Mutating a nanobody against a MazG-like protein

The target is a Burkholderiaceae protein containing the putative catalytic core domain of the NTP pyrophosphohydrolase MazG, and the sequence may cover just one domain. All structures and outcomes here are model predictions, so experiments could show something different.

Target sequence: MMTLSQYFLVKIAEEAAEVAQIALKAAHFGLSEVQPGRDESNAQRIYAEMNDLLAMVYELGNVANGEFDFIEDDSAQVNKMEKVASYLGYSQSLGLVATPSTDASGADKRNGNV

Starting nanobody: QVQLQESGGGLVQAGGSLRLSCAASGSDFTIYLDGWYRQAPGKEREFVAAIIRGGKLYYADSVKGRFTISRDNAKNTVYLQMNSLKPEDTAVYYCAVIVYSGLWSLYWGQGTQVTVSS

Predicted structure:
């Protein structure tokens, strides 16, 4: 018999896997792609799965009796962005990720970026 | 190459306000994150506030509700409005940017002193 905390830990794992799956689909097919049989774009599916994941994180907090209290940490998020920017710069220097001027479409000619 | 110029520091009494500016200049760059950090004497540099290209704002807990970050894209300038200043806000404030200008890089300004007297 699993505890309520174990139940919501399983739900968190399930929702995280859904986020990972749809992120990979969006990387392969594009954020604006709508798969046959669906109403929403891959971007919209990511929005939905992120909200589902966060809901399960908060439900764990509701049942964990003080052992778990997730609050967003702005400095941790910015630190991650800085770290990823370093790795992105390295990957681009190896020719593995497009630069703004070499983005896959080649279509955006405004300001040399976006 | 990107150059950063901070301004707006100075001496202010507790409860007062200051507005910091950081202007970015150079050729062929795109800013993806603008941030403010601070370092008090004898302490590690700490995060204060940031704004990413998409507009999301980030604040250290110690400054939430008192500091506001904003950005003027036409001038490539980020601002930090600091209200209800406390002596513990005394530090050198650095602007930092994550940019692309050939490679993704983190650039730092030279810093501007903020001193809050009681």
């Amino acid at each position: 018999m699993m505890t309520l905390s174990q139940y919501f830990l399983v739900k968190i794992a399930e929702e995280a896997a859904e986020v990972a799956q749809i992120a990979l689909k969006a990387a392969h097919f594009g954020l604006s792609e709508v798969q046959p049989g669906r109403d929403e774009s891959n971007a919209q599916r990511i929005y939905a799965e992120m909200n589902d994941l966060l809901a399960m994180v908060y439900e764990l907090g509701n049942v964990a009796n003080g052992e778990f209290d997730f609050i967003e940490d702005d400095s941790a998020q910015v630190n991650k962005m800085e770290k990823v920017a370093s790795y992105l710069g390295y990957s681009q220097s190896l020719g593995l990720v497009a630069t703004p001027s070499t983005d896959a479409s080649g279509a955006d000619k405004r300001n040399g970026n976006v | 190459q990107v150059q950063l110029q901070e301004s707006g520091g100075g001496l202010v009494q507790a409860g007062g306000s200051l507005r910091l500016s950081c202007a970015a200049s150079g050729s062929d760059f795109t800013i993806y994150l603008d941030g403010w950090y601070r370092q008090a004497p004898g302490k590690e540099r700490e995060f204060v506030a940031a704004i990413i290209r998409g507009g999301k704002l980030y604040y250290a807990d110690s400054v939430k509700g008192r500091f506001t970050i904003s950005r003027d894209n036409a001038k490539n300038t980020v601002y930090l409005q600091m209200n209800s200043l406390k002596p513990e806000d005394t530090a050198v404030y650095y602007c930092a940017v994550i940019v692309y200008s050939g490679l993704w890089s983190l650039y730092w300004g030279q810093g501007t002193q903020v001193t809050v007297s009681s």

Residues are numbered sequentially along each chain, with no antibody numbering scheme. The nanobody starts out lying along a target helix. Its Phe47, Ile52, Tyr58 and Leu33 cover the stretch from target Asp74 to Met81, while the backbone of its Tyr59 hydrogen-bonds to target Asp74 and its Tyr37 to target Glu82. CDR3 continues along the surface: Ile98 meets target Glu82 and Ala85, Trp104 meets target Leu88 and Gln92, Leu103 meets target Ser93, and Tyr100 reaches the target loop at Thr99 and Pro100.

Each step mutates the parent sequence, meaning the best nanobody so far, and is compared with it.

1. Would arginine in place of Tyr58 make the binder better? Result: Probably not; it looks worse. In the parent, this CDR2 ring lies against target Asp74, Gln77, Val78 and Met81, whereas the variant cannot be placed with confidence. Arginine could in principle pair with the aspartate, but a flexible, charged chain is probably a poor substitute for a flat ring over valine and methionine.

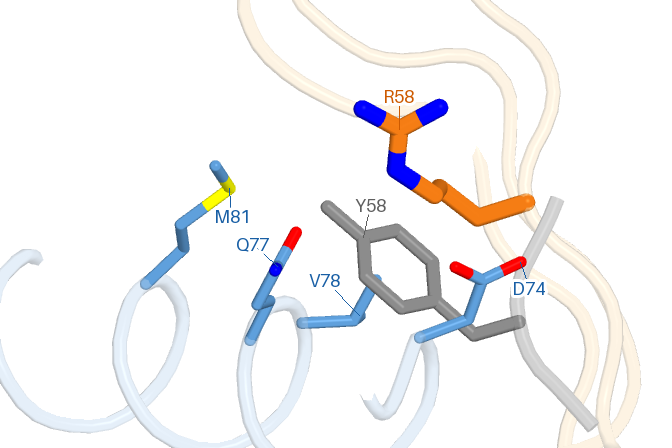
Arginine in place of Tyr58 near target Asp74, Gln77, Val78 and Met81, with the old side chain gray, the new one orange and target residues blue. Here and below, any dashes link polar atoms that lie close in one sampled model; the text follows the consensus of the predictions, so the two can differ.

2. Where does the variant with asparagine in place of Arg53 stand in predicted binding? Result: Level with the parent. Neither side chain holds a steady contact from this CDR2 position, which may be why losing length and charge matters little. Elsewhere, binder Leu103 and Trp104 lose their packing against target Ser93 and Gln92, without apparent cost. Arg53 stays.

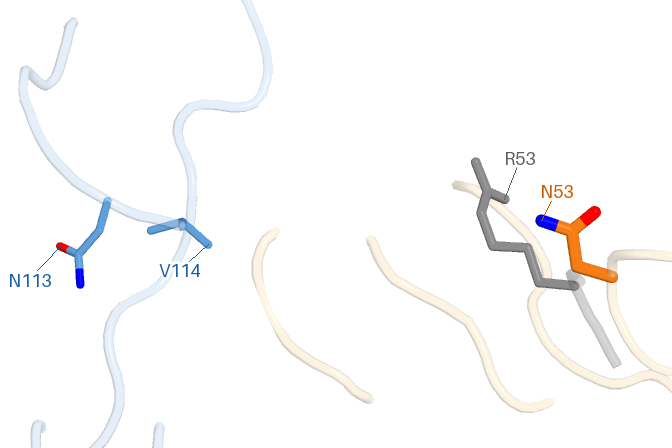
Asparagine in place of Arg53, with target Asn113 and Val114.

3. Is isoleucine in place of Leu57 a predicted improvement? Result: No, it is on par. Both residues only graze target Asp74 from CDR2, although the pose shifts. Exchanging similar hydrophobic side chains at the rim seems to offer little, and the parent is kept.

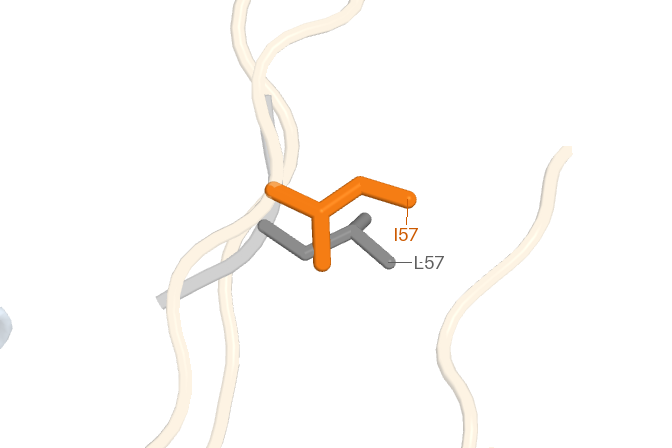
Isoleucine in place of Leu57, with no target residue near enough to draw.

4. True or false: with tryptophan in place of Leu33, the nanobody is predicted to bind less tightly. Result: True. The CDR1 leucine rests against target Met81, a natural hydrophobic partner, and with tryptophan no reliable pose emerges. The large, rigid indole may not fit between nanobody and helix.

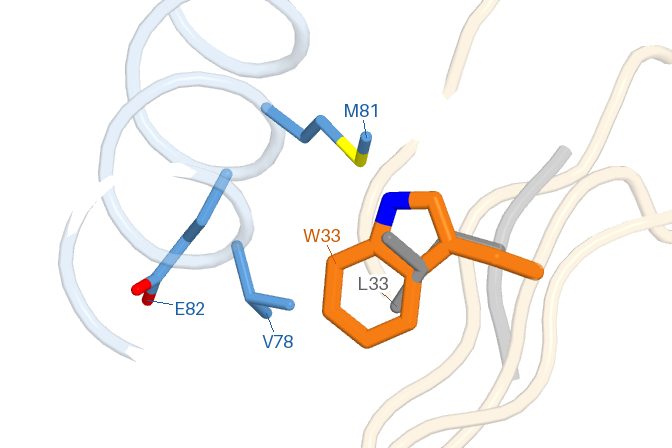
Tryptophan in place of Leu33, with target Val78, Met81 and Glu82.

5. Is the prediction for isoleucine in place of Thr30 better, worse or a tie? Result: Better. The CDR1 threonine has no lasting contact, while isoleucine brushes target Arg110. The pose shifts, and binder Trp104 stops packing against target Gln92. So light a touch hardly explains the gain, though a more hydrophobic side chain may help CDR1 settle near the target's C-terminal stretch. Ile30 joins the parent sequence.

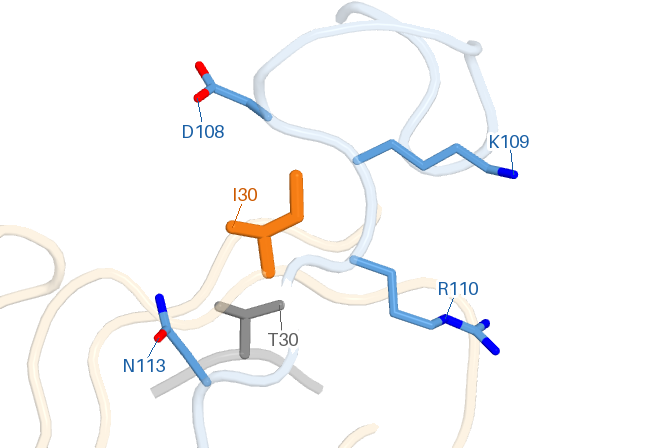
Isoleucine in place of Thr30, with target Asp108, Lys109, Arg110 and Asn113.

6. Would glutamate in place of Gly102 make the binder better? Result: Probably not; it looks unchanged. The CDR3 glycine skims target Thr99, and glutamate skims both Thr99 and Pro100. There seems to be room for a side chain, but neither target residue offers it a positive charge. Gly102 remains.

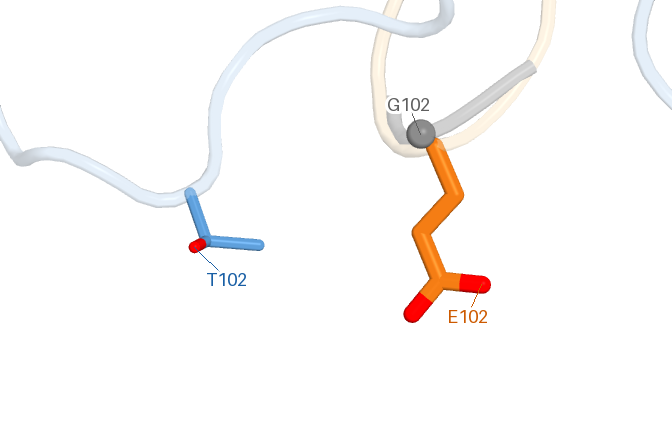
Glutamate in place of Gly102, with target Thr102.

7. Where does glycine in place of Tyr59 leave predicted binding? Result: Behind the parent. This CDR2 tyrosine hydrogen-bonds to target Asp74 through its backbone, and the variant's placement is uncertain. Glycine retains the backbone atoms, so the side chain probably matters indirectly, by holding the strand in shape.

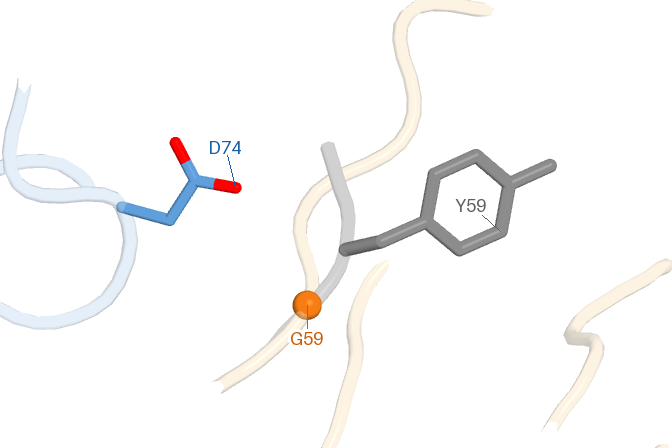
Glycine in place of Tyr59, with target Asp74.

8. Is glutamine in place of Asp28 a predicted improvement? Result: No, the two are on par. The CDR1 aspartate lightly touches target Thr102, and glutamine does the same while also grazing target Gly112. Binder Asn76, in the framework, gains contact with target Arg110. Neither this nor the removal of a negative charge brings a clear benefit, so Asp28 stays.

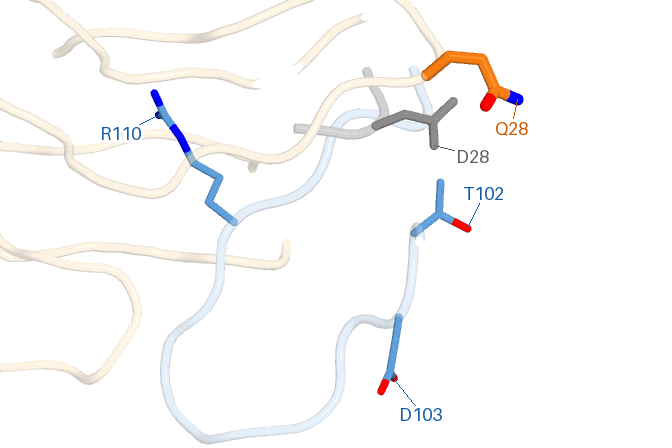
Glutamine in place of Asp28, with target Thr102, Asp103 and Arg110.

9. True or false: proline in place of Tyr58, together with threonine in place of Tyr100, weakens predicted binding. Result: True. In the parent, Tyr58 covers the target helix from Asp74 to Met81, while Tyr100 lies against target Thr99, Pro100 and Thr102 and hydrogen-bonds to the Pro100 backbone. The variant has no dependable pose. Step 1 makes the loss of Tyr58 a plausible cause, but the two mutations cannot be separated here.

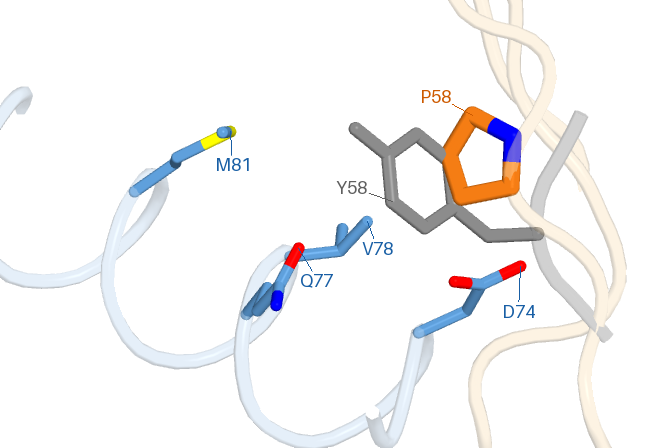
Proline in place of Tyr58, with target Asp74, Gln77, Val78 and Met81.

10. Is the prediction for alanine in place of Ile98 better, worse or a tie? Result: Worse. Isoleucine reaches from CDR3 to target Glu82 and Ala85, whereas alanine keeps no steady contact. A methyl group is probably too short to fill the space against the helix.

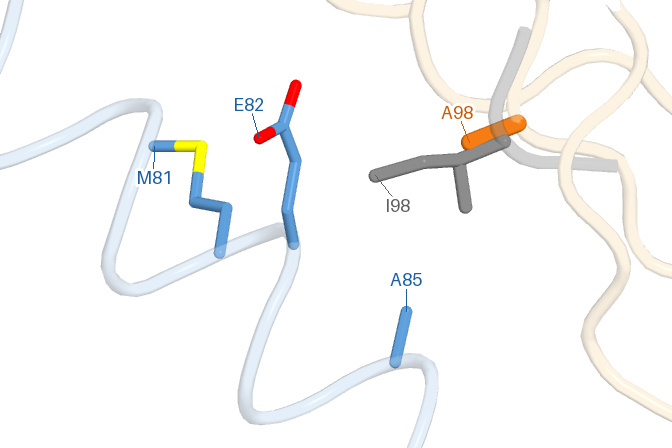
Alanine in place of Ile98, with target Met81, Glu82 and Ala85.

11. Would asparagine in place of Ser27, with tryptophan in place of Tyr32, make the binder better? Result: Probably not; it looks worse. Neither CDR1 position touches the target consistently, before or after, so contacts do not explain the loss. The loop's shape may be disturbed, and either mutation could be responsible.

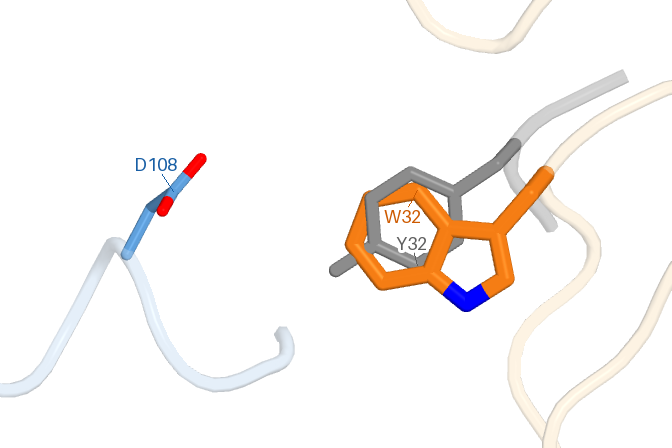
Tryptophan in place of Tyr32, with target Asp108.

12. Where does tyrosine in place of Arg53 leave predicted binding? Result: Far behind the parent. Arg53 now sits at the edge of target Asp108 and Asn111, and the tyrosine variant finds no convincing pose. Asparagine was tolerated in step 2, albeit in an earlier parent, so a bulky, rigid ring seems a likelier problem than the lost charge.

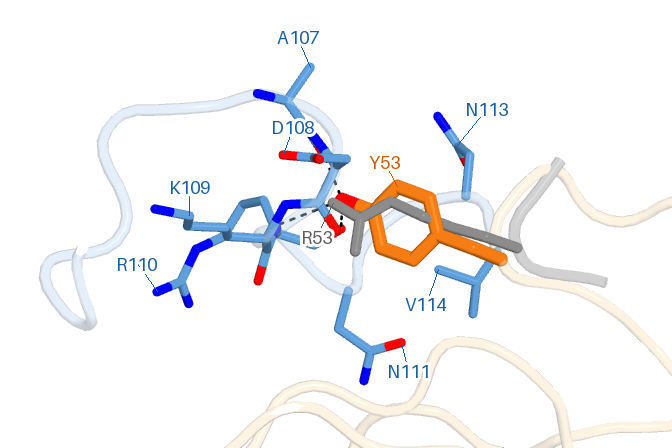
Tyrosine in place of Arg53, with target Ala107 through Asn111, Asn113 and Val114.

13. Is proline in place of Tyr59 a predicted improvement? Result: No, it is a large setback. The parent's backbone hydrogen bond to target Asp74 gives way to an unresolved pose. Proline has no amide hydrogen to donate and restricts the backbone. Taken with glycine in step 7, this suggests the position needs a regular, well-supported strand.

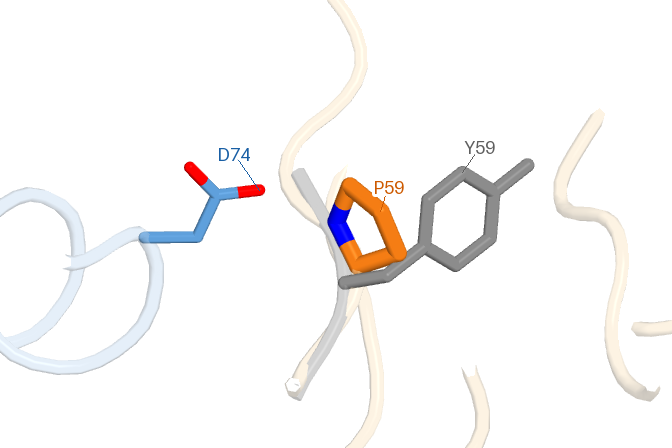
Proline in place of Tyr59, laid onto the parent's pose, with target Asp74.

14. True or false: proline in place of Tyr58, with methionine in place of Tyr59, weakens predicted binding. Result: True, and by a wide margin. The parent uses these neighbors to cover target Asp74, Gln77, Val78 and Met81 and to make the backbone bond to Asp74. The variant cannot be positioned reliably. Proline probably both removes packing and distorts the strand, but methionine's share is unknown.

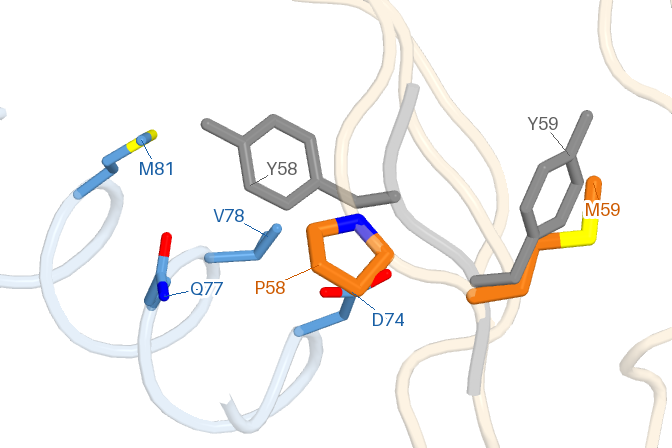
Proline in place of Tyr58 and methionine in place of Tyr59, laid onto the parent's pose, with target Asp74, Gln77, Val78 and Met81.

15. Is the prediction for phenylalanine in place of Tyr59, with alanine in place of Ser101, better, worse or a tie? Result: Better. Phenylalanine keeps the ring and the backbone bond to target Asp74, while CDR3 position 101 has no stable contact as serine or alanine. Each mutation removes a hydroxyl, but the contacts reveal neither why this helps nor which one matters. Both enter the parent sequence.

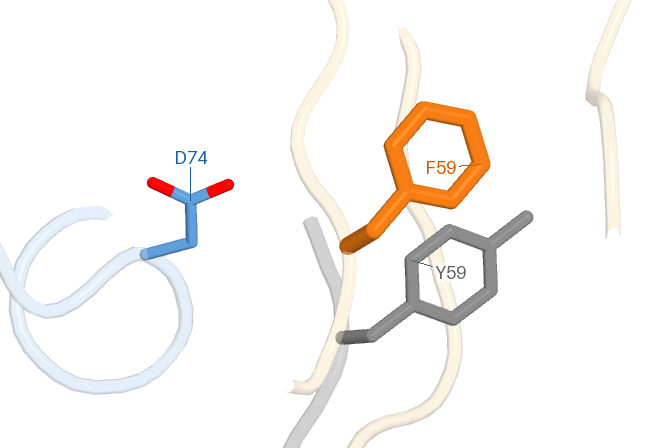
Phenylalanine in place of Tyr59, with target Asp74.

16. Would glutamine in place of Tyr100 make the binder better? Result: Probably, yes. Tyrosine lies against target Thr99, Pro100 and Thr102. Glutamine gives up Thr99, keeps the others and hydrogen-bonds to target Gln92, a pairing that suits two amides. Elsewhere, hydrogen bonds appear from the binder's Asp28 backbone to target Thr102, between the backbones of binder Ile31 and target Lys109, and from binder Arg71 to the target's Arg110 backbone. Binder Ile52 loses contact with target Met81. The slimmer side chain may let the target's C-terminal stretch settle closer, and Gln100 is carried forward.

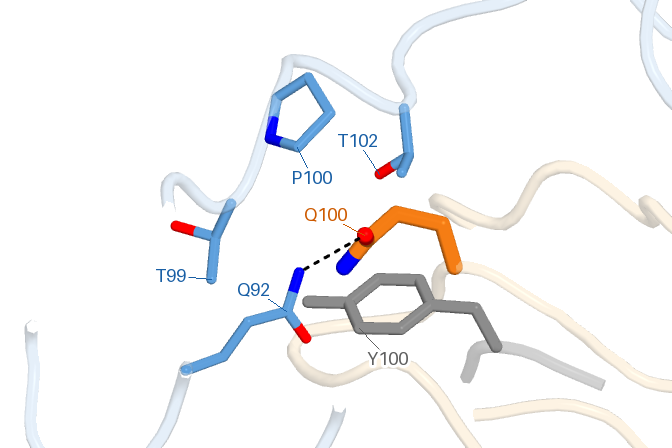
Glutamine in place of Tyr100, with target Gln92, Thr99, Pro100 and Thr102.

17. Where does tyrosine in place of Phe59 leave predicted binding? Result: Level with the parent. Both aromatic residues make the backbone bond to target Asp74, so the hydroxyl seems unimportant. This points to Ala101 as the likelier source of the gain in step 15, although the parent has changed since then. Phe59 is kept.

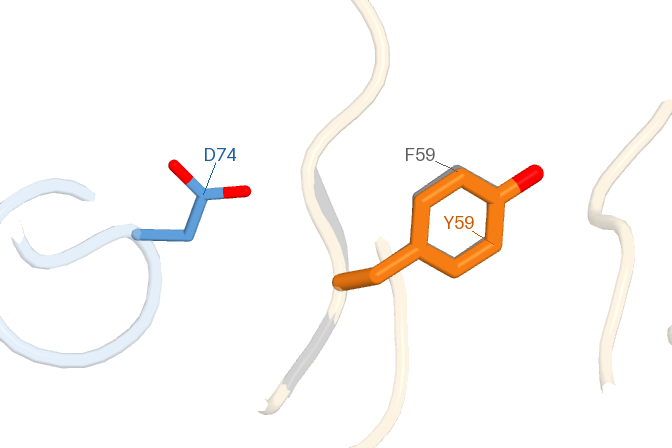
Tyrosine in place of Phe59, with target Asp74.

The best design overall carries isoleucine in place of Thr30, phenylalanine in place of Tyr59, glutamine in place of Tyr100 and alanine in place of Ser101. It is predicted to bind far better than the starting nanobody, with moderate confidence in the modelled interface.

Final nanobody: QVQLQESGGGLVQAGGSLRLSCAASGSDFIIYLDGWYRQAPGKEREFVAAIIRGGKLYFADSVKGRFTISRDNAKNTVYLQMNSLKPEDTAVYYCAVIVQAGLWSLYWGQGTQVTVSS

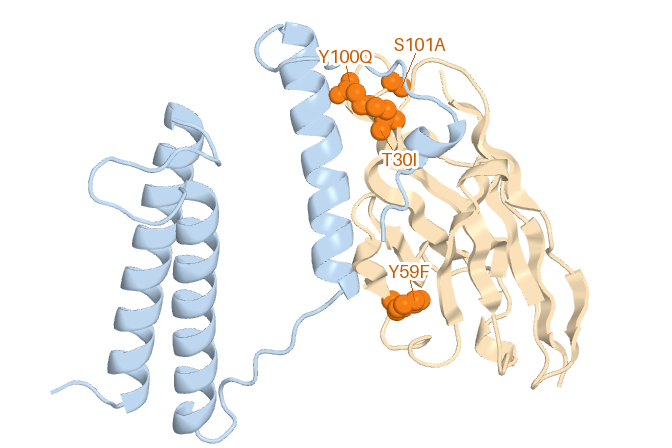
The whole final complex, with the target pale blue, the nanobody pale orange and the side chains that differ from the start as orange spheres.

What does this target want from a binder? Along the helix from target Asp74 to Ala85, the predictions favor well-fitted hydrophobic and aromatic side chains: the binder's Tyr58 over target Val78 and Met81, its Ile98 against target Glu82 and Ala85, and a ring at binder position 59, tyrosine or phenylalanine, behind the backbone bond to target Asp74. Binder Phe47, Tyr37, Leu103 and Trp104 also contact the target from start to finish, though none was mutated.

Toward the target's C-terminus, the predictions favor glutamine at binder position 100, bonding to target Gln92, and isoleucine at position 30, which ends up against target Thr102 and Ala104. Alanine at binder position 101 may help indirectly. Target Arg110 becomes a hub in the final model, forming a salt bridge with binder Asp34 and hydrogen bonds with binder Arg71 and Asn76, while binder Arg53 bonds to the backbone of target Asp108 and Lys109.

The predictions argue against replacing the binder's Tyr58 with arginine, putting glycine or proline at position 59, trimming Ile98 to alanine, and placing tryptophan at 33 or tyrosine at 53. The swaps at peripheral binder positions 28, 57 and 102 make little predicted difference.